The target was dephospho-CoA kinase.

Target sequence: MIIGLTGGIGSGKTTVAKLFEKFDKVAVYVADVEAKRIMNSCKIVQKKLIEAFGPETFLQNEINKEYLGSIVFNNRKKLDLLNRIVHPAVHKDFEGYVFKNKDKMYIVYESAILFESRKTKKFDFLISVFVAVEERIKRVVERDKTSKKAVLARVNSQWREDKKILLSNYVIYNTTLKSTEDQVQYIHNILTKKQA

Starting minibinder sequence: MSLEDNEELYERMKEHEGDGFNIEKFMAFKNALMYAESQLPEDPSEEEKERRKEKMREYLRNKAGVDEKTIEFMLEHFDELWERGL

A model of the two together, with the target as the first chain:
Amino acid sequence: MIIGLTGGIGSGKTTVAKLFEKFDKVAVYVADVEAKRIMNSCKIVQKKLIEAFGPETFLQNEINKEYLGSIVFNNRKKLDLLNRIVHPAVHKDFEGYVFKNKDKMYIVYESAILFESRKTKKFDFLISVFVAVEERIKRVVERDKTSKKAVLARVNSQWREDKKILLSNYVIYNTTLKSTEDQVQYIHNILTKKQA
Amino acid sequence: MSLEDNEELYERMKEHEGDGFNIEKFMAFKNALMYAESQLPEDPSEEEKERRKEKMREYLRNKAGVDEKTIEFMLEHFDELWERGL
């Protein structure tokens, strides 16, 4: 059983993913973390990135996030090109992760762009983490030490929260840690029953 | 509840309640259902199904802080849509 877990930036989706990982026989795959690992280790992906964006894409054998970010900033064509290189590699890596974890009760795939990538059909259930937009902005500004304007640009590049709520089987309203833990427990109890 | 049922339920609740119903109230309804479902077996008995509304009311009132008028509206429409799709 494969669970899609998503939420906008600053929603607390990473905290939710960690809560699920604490359960016995549950595995978690964090797409952004694994994408970075793949870009730093997969020769085929590295070659394609250099061909597309130049050798400056890597600094001392690691992905130059600042350089790559500057190229794709406000450039949909370049962002799409990056995604066409990285997404197939992440999907292949996840297939291997599912095989290695076939003994698990369920696997959580965590991604900020789950709906935006339009690849939700492979998930048995979809979970969205929700928090009010004002709180998302506050959390991201404080955490990343960035401007409200920069945060709003990232929020506006993602699907609206009401759309995600309607397209999700379960929704976690992230207010307090205790309330979030309780909601994660409710979902786990439901998913455990579905495993016959 | 299927994903198709989510959109239909939301639109029907929005039509009925009008000016006061929003996505946050719909999310509270979904969370109440999630709470109630988490307390029941996979194939609940009819008695267990009847208690589902009471568990949803408890959640909406005590954990989500929803007003009694909105709770009554949500639970009235839940019965109609639940029997139709389930």

All structures and effects on binding described here were computed, not measured.

The first mutant was Met27→Asn/Ser38→Gly, both in the binder's second helix. Met27 had nestled against the target's Phe130, Ile165, Val171 and Tyr173, and Ser38 against its Tyr186 and Ile190. When these mutations were introduced, predicted binding weakened sharply, so the starting design remained the parent. Asn27 no longer reached Phe130, and Gly38 only grazed Ile190. A polar amide probably suited the greasy patch poorly, and glycine may have loosened the helix.

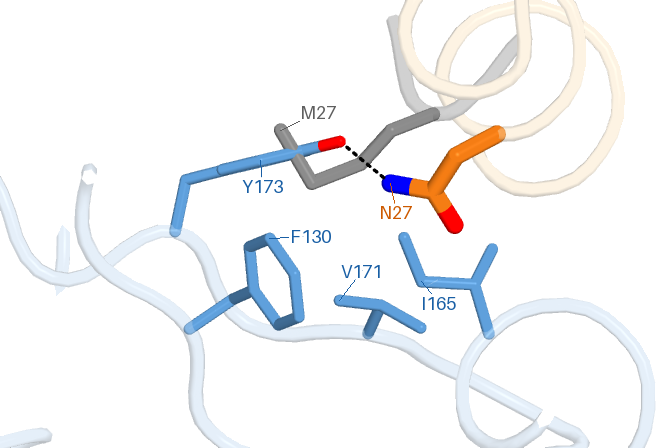
Met27→Asn, with the old side chain in gray, the new one in orange, and target residues Phe130, Ile165, Val171 and Tyr173 in blue. Throughout, dashed lines are the polar contacts of just the one model drawn; some don't hold up in repeat predictions, and the text doesn't count them.

Next came Leu3→Ile/Tyr35→Lys/Arg52→Glu. Leu3, in the first helix, had touched the target's Leu167, Ser168 and Asn169, and Tyr35 its Tyr186, while Arg52, in the third helix, had no lasting contact. Introducing the trio gave an improvement in predicted binding, and this mutant became the parent. Ile3 kept only Leu167, Lys35 still met Tyr186, and Glu52 stayed unengaged. The binder's Ser38 gained hydrogen bonds to target Asn189 and Lys193, which may explain the benefit, though no single mutation could be credited.

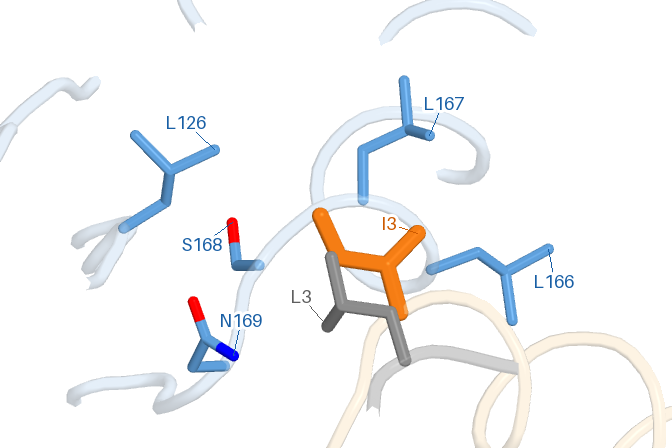
Leu3→Ile beside the target's Leu166, Leu167, Ser168 and Asn169.

In Glu24→Ala/Asn31→Arg/Leu40→Gln, the outgoing Glu24 had touched target Val133, Asn31 had hydrogen-bonded to the backbone of target Val171, and the loop residue Leu40 had used its own backbone to bond with target Lys193. Applied to the parent, the set was predicted to be very detrimental. Ala24 lost its contact, Arg31 switched to the target's Tyr173 and Gln183, and Gln40 kept the backbone bond. Contacts at the binder's N-terminus also disappeared, so accommodating the long arginine may have disturbed the wider fit.

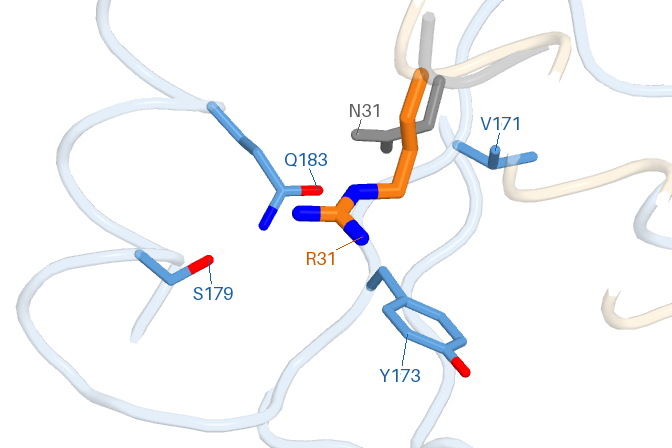
Asn31→Arg among the target's Val171, Tyr173, Ser179 and Gln183.

Ile23→Leu/Asn31→Ile/Glu42→Ser also replaced the asparagine bonded to target Val171. Ile23 had rested on the target's Asp162 and Ile165, and Glu42 had brushed its Lys193. Following these mutations, the modelled complex showed improved binding, and all were carried forward. Leu23 touched the target's Asp162 and Leu166, Ile31 lay against its Val171 and Gln183, and Ser42 had no lasting partner. Nonpolar packing at position 31 may have been worth more than the hydrogen bond, since a polar group must shed water to be buried.

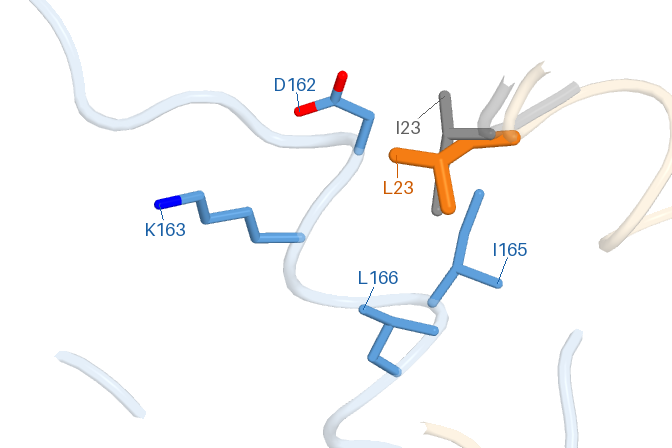
Ile23→Leu near the target's Asp162, Lys163, Ile165 and Leu166.

Met1→Leu/Ile3→Phe/Met27→Trp brought in aromatic rings. Met1's backbone had bonded to target Asn169, Ile3 had touched target Leu167, and Met27 had occupied its hydrophobic patch. With these mutations in place, predicted binding fell steeply. Leu1 kept the bond and Phe3 added target Lys163, but Trp27 lost target Val171, and the binder's Tyr10 and Leu23 both left target Leu166. The bulky rings may have propped the surfaces apart.

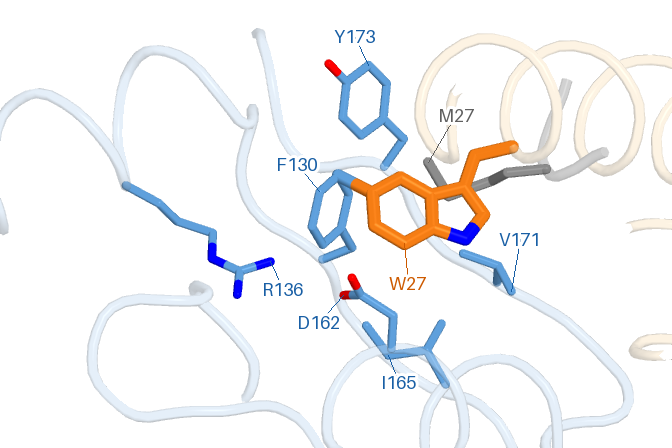
Met27→Trp with the target's Phe130, Ile165, Val171 and Tyr173.

Leu23→His/Met27→Phe changed neighboring helical turns, where Leu23 had met the target's Asp162 and Leu166 and Met27 the patch around its Phe130. Making the swaps produced a large decline in predicted binding. His23 kept only Asp162, whereas Phe27 retained all of methionine's partners and added target Ile172. The lost Leu166 contact may have mattered, or a rigid ring may have fitted less comfortably than flexible methionine.

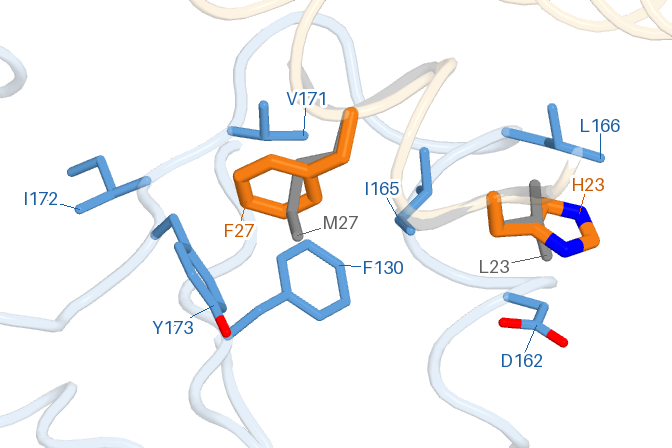
Leu23→His and Met27→Phe facing the target's Phe130, Asp162, Leu166, Ile172 and Tyr173.

Leu23→Val/Met27→Ala/Leu40→Tyr shrank the same two side chains and enlarged the loop residue bonded to target Lys193. In this binder, the combination was predicted to harm binding. Val23 traded target Leu166 for Ile165, Ala27 reached only target Phe130, and Tyr40 preserved the backbone bond. Alanine was probably too short to cover the surface that methionine had spanned.

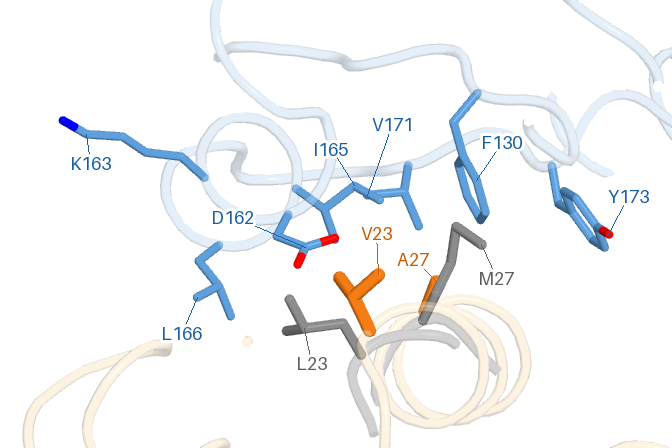
Leu23→Val and Met27→Ala with the target's Phe130, Asp162, Ile165 and Leu166.

Leu9→Phe/Ala28→Gln altered two residues that had made no consistent contact with the target. After the change, the complex showed better predicted binding, making this mutant the new parent. Phe9 remained off the interface, and Gln28 merely skimmed target Tyr173. The binder's Lys30 gained a hydrogen bond to the backbone of target Ile165, while its Phe26 lost touch with that residue. The contacts offered no clear explanation, and the effect may have been indirect.

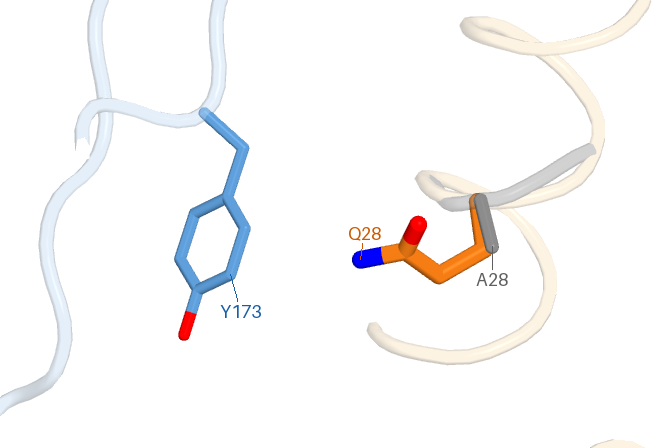
Ala28→Gln next to the target's Tyr173.

Met1→Ile/Leu23→Trp/Ser38→Gly spanned the interface. Met1 had formed backbone hydrogen bonds with the target's Asn169, Leu23 had touched its Asp162 and Leu166, and Ser38 had leaned on its Tyr186 while bonding to Asn189 and Lys193. Once these mutations went in, computed binding became much weaker. Ile1 hardly reached Asn169, Trp23 exchanged Leu166 for target Glu161 and Ile165, and Gly38 had only a backbone bond to Asn189. Losing hydrogen bonds at both ends of the site likely contributed.

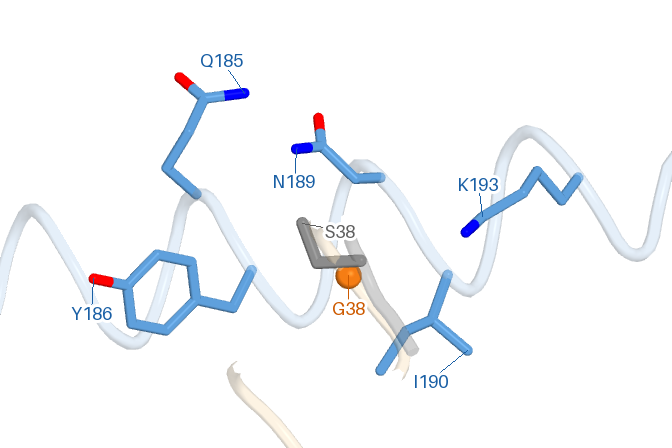
Ser38→Gly beside the target's Tyr186, Asn189, Ile190 and Lys193.

In Glu37→Leu/Gln39→Ile/Leu86→Gln, the original Glu37 had lain against target Ile190, its backbone bonded to target Lys193. Gln39 had brushed the target's Tyr186 and Lys193, and Leu86 its Lys194. Introducing the set brought a decline in predicted binding. Leu37 kept glutamate's contacts, Ile39 grazed only Lys193, and Gln86 came away. These small local changes explained little, but farther off, the binder's Asn6 let go of target Leu166 and Met1 lost a backbone bond, which may have been the cost.

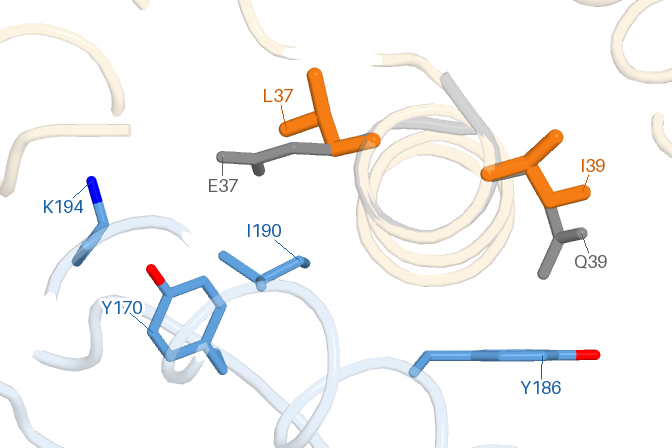
Glu37→Leu and Gln39→Ile near the target's Tyr170, Tyr186, Ile190 and Lys194.

Ile31→Ala/Lys35→Arg/Gln39→Gly ran along the second helix. Ile31 had pressed against the target's Val171 and Gln183, Lys35 had met its Tyr186, and Gln39 had made only glancing contacts. Applied together, the mutations were predicted to be highly damaging. Arg35 stayed on Tyr186 and Gly39 brushed target Lys193, but Ala31 had no firm contact, and the binder's Met27 also lost Val171. Uncovering that valine was a plausible cause, perhaps compounded by a helix-weakening glycine.

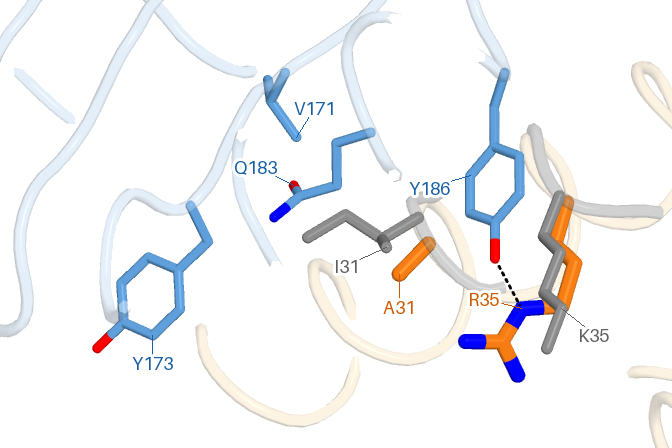
Ile31→Ala and Lys35→Arg with the target's Val171, Tyr173, Gln183 and Tyr186.

Then came Leu23→Ile/Gln28→His/Met34→Phe. Leu23 had touched the target's Asp162 and Leu166, Gln28 had skimmed its Tyr173, and Met34 had rested on its Tyr170 and Ile187. Following these mutations, predicted binding was essentially unchanged, and the parent was retained. Ile23 added target Ile165, His28 settled against Tyr173, and Phe34 added target Val171, Gln183 and Tyr186. The binder's Ser38, however, lost its hydrogen bond to target Asn189, possibly offsetting the extra packing.

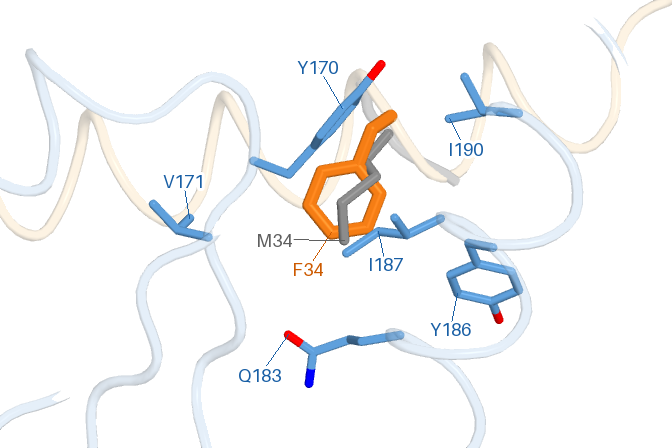
Met34→Phe among the target's Tyr170, Val171, Gln183, Tyr186 and Ile187.

Met34→Val/Ser38→Phe/Leu86→Met replaced that same methionine, the serine bonded to target Asn189 and Lys193, and the terminal leucine near target Lys194. When the three were introduced, modelled binding weakened. Val34 kept target Tyr170 but exchanged Ile187 for Tyr186 and Ile190, and Met86 had no lasting contact. Phe38 lay against target Tyr186 and Asn189 without serine's hydrogen bonds, and the binder's Leu40 lost its bond to Lys193. The ring may have crowded out this polar network.

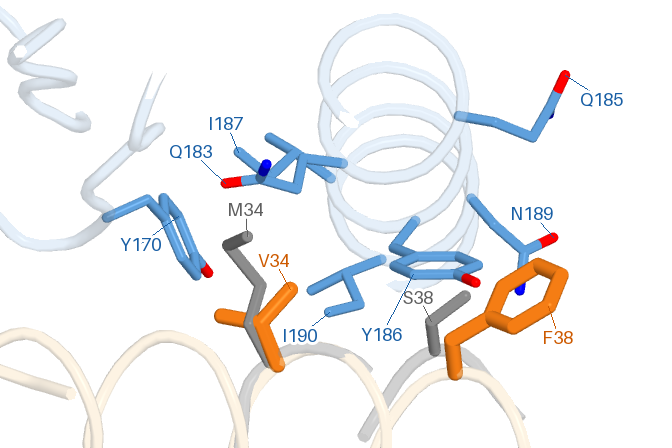
Met34→Val and Ser38→Phe facing the target's Tyr170, Tyr186, Ile187, Asn189 and Ile190.

Ile31→Leu/Glu37→Arg/Ser38→Arg added positive charge. Ile31 had contacted the target's Val171 and Gln183, Glu37 its Ile190 and Lys193, and Ser38 its Tyr186, Asn189 and Lys193. Making these changes gave a steep drop in predicted binding. The mutant could not be placed reliably on the target, so its contacts were unknown. Adjacent arginines near the target's Lys193 and Lys194 might have caused repulsion or crowding, but that remained a guess.

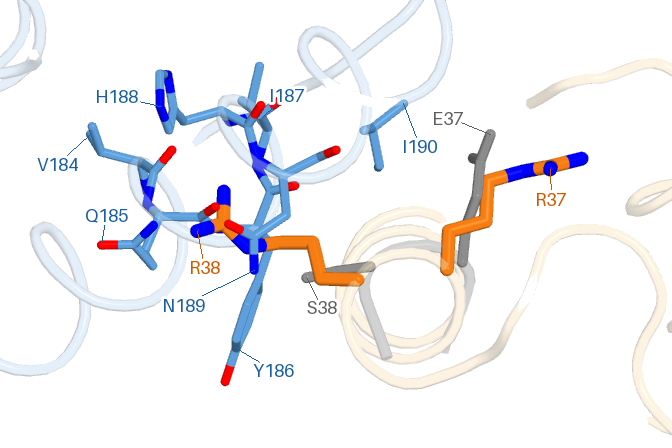
Glu37→Arg and Ser38→Arg, with the mutant overlaid on the parent's pose, near the target's Tyr186, Asn189 and Ile190.

In Ile3→Leu/Phe26→Gly/Lys30→Arg, the parent's Ile3 had touched target Leu167, Ser168 and Asn169, and its Phe26 had covered target Leu166. Lys30 had bonded to the target backbone at Ile165 and Ser168 while resting on Val171. For this binder, the set was predicted to be strongly unfavorable. Leu3 lost Asn169, although Arg30 gained a bond to that residue's backbone. Gly26 made no stable contact, and the binder's Leu23 also left Leu166. Removing the phenylalanine ring probably cost more than an extra hydrogen bond could repay.

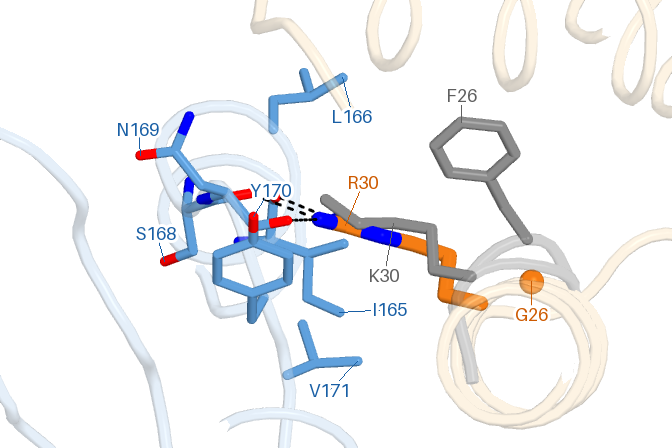
Phe26→Gly and Lys30→Arg beside the target's Ile165, Leu166, Ser168, Asn169 and Val171.

Asn6→Ser/Ile31→Asn/Met34→Phe involved both interface helices. Asn6 had bonded to the target backbone at Leu166 and Ser168, Ile31 had met target Val171 and Gln183, and Met34 target Tyr170 and Ile187. After these mutations, the modelled complex showed severely impaired binding. The binder shifted position, with Ser6 only grazing Leu166, Asn31 bonding to Val171's backbone, and Phe34 leaving Ile187 for target Phe125, Tyr186 and Ile190. Since Phe34 had appeared in a neutral mutant, suspicion fell more on the short serine and the loss of isoleucine.

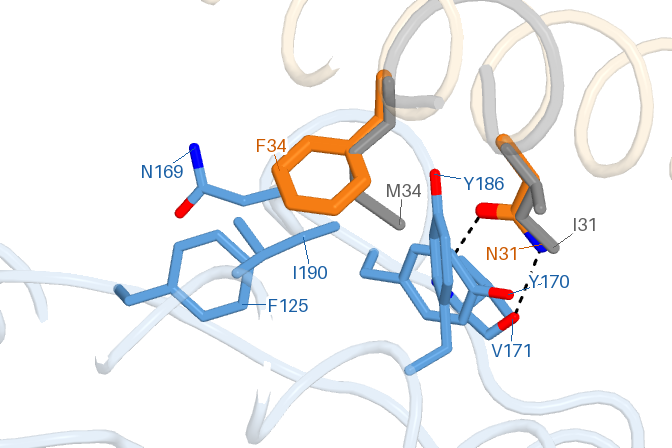
Ile31→Asn and Met34→Phe, with the parent overlaid on the mutant's pose, near the target's Phe125, Tyr170, Val171 and Tyr186.

Lys35→Ser/Ser38→Asn changed two residues that had leaned on target Tyr186, with Ser38 also bonding to target Asn189 and Lys193. With this pair introduced, predicted binding weakened greatly. Both new residues still touched Tyr186, and the backbone bond to Lys193 survived, but the bond to Asn189 was gone. Asparagine may have lacked the geometry to replace serine's hydroxyl, though the contacts did not fully explain so large a drop.

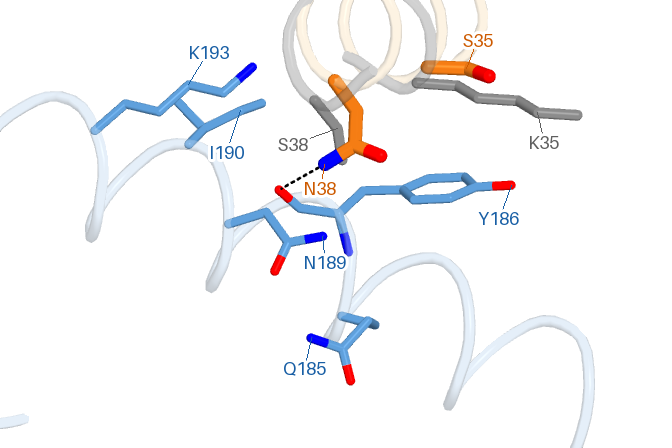
Lys35→Ser and Ser38→Asn with the target's Tyr186, Asn189, Ile190 and Lys193.

The best design overall was therefore the parent carrying Leu3→Ile/Leu9→Phe/Ile23→Leu/Ala28→Gln/Asn31→Ile/Tyr35→Lys/Glu42→Ser/Arg52→Glu. It was predicted to bind far better than the starting design, and its interface was modelled with confidence.

Final sequence: MSIEDNEEFYERMKEHEGDGFNLEKFMQFKIALMKAESQLPSDPSEEEKEREKEKMREYLRNKAGVDEKTIEFMLEHFDELWERGL

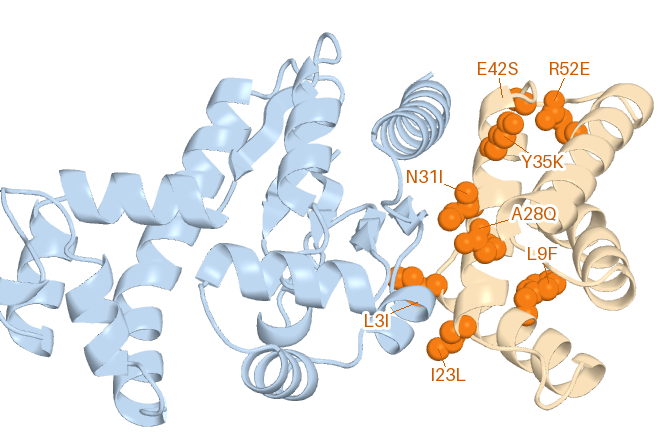
The final complex, with the target in pale blue, the binder in pale orange, and side chains that differ from the start as orange spheres.

Because mutations always came in groups, preferences at single positions were inferences. At the center, the predictions favored medium-sized hydrophobic side chains on the binder: leucine or isoleucine at 23 by target Leu166, methionine at 27 across target Phe130, Ile165, Val171 and Tyr173, and isoleucine at 31 against target Val171. The binder's Tyr10 and Phe26 gave Leu166 aromatic cover, while methionine, or possibly phenylalanine, at 34 met target Tyr170 and Ile187.

Around that core, the predictions favored keeping the hydrogen bonds. The binder's Asn6 and Lys30 held the target backbone around Ser168, its small Ser38 reached target Asn189, and its own backbone engaged target Asn169 at one end and Lys193 at the other. They disfavored mutants with smaller or aromatic residues at 27, glycine at 26, alanine or arginine at 31, or any tested replacement for Ser38. Preserving this close fit generally counted for more in the predictions than adding contacts with larger side chains.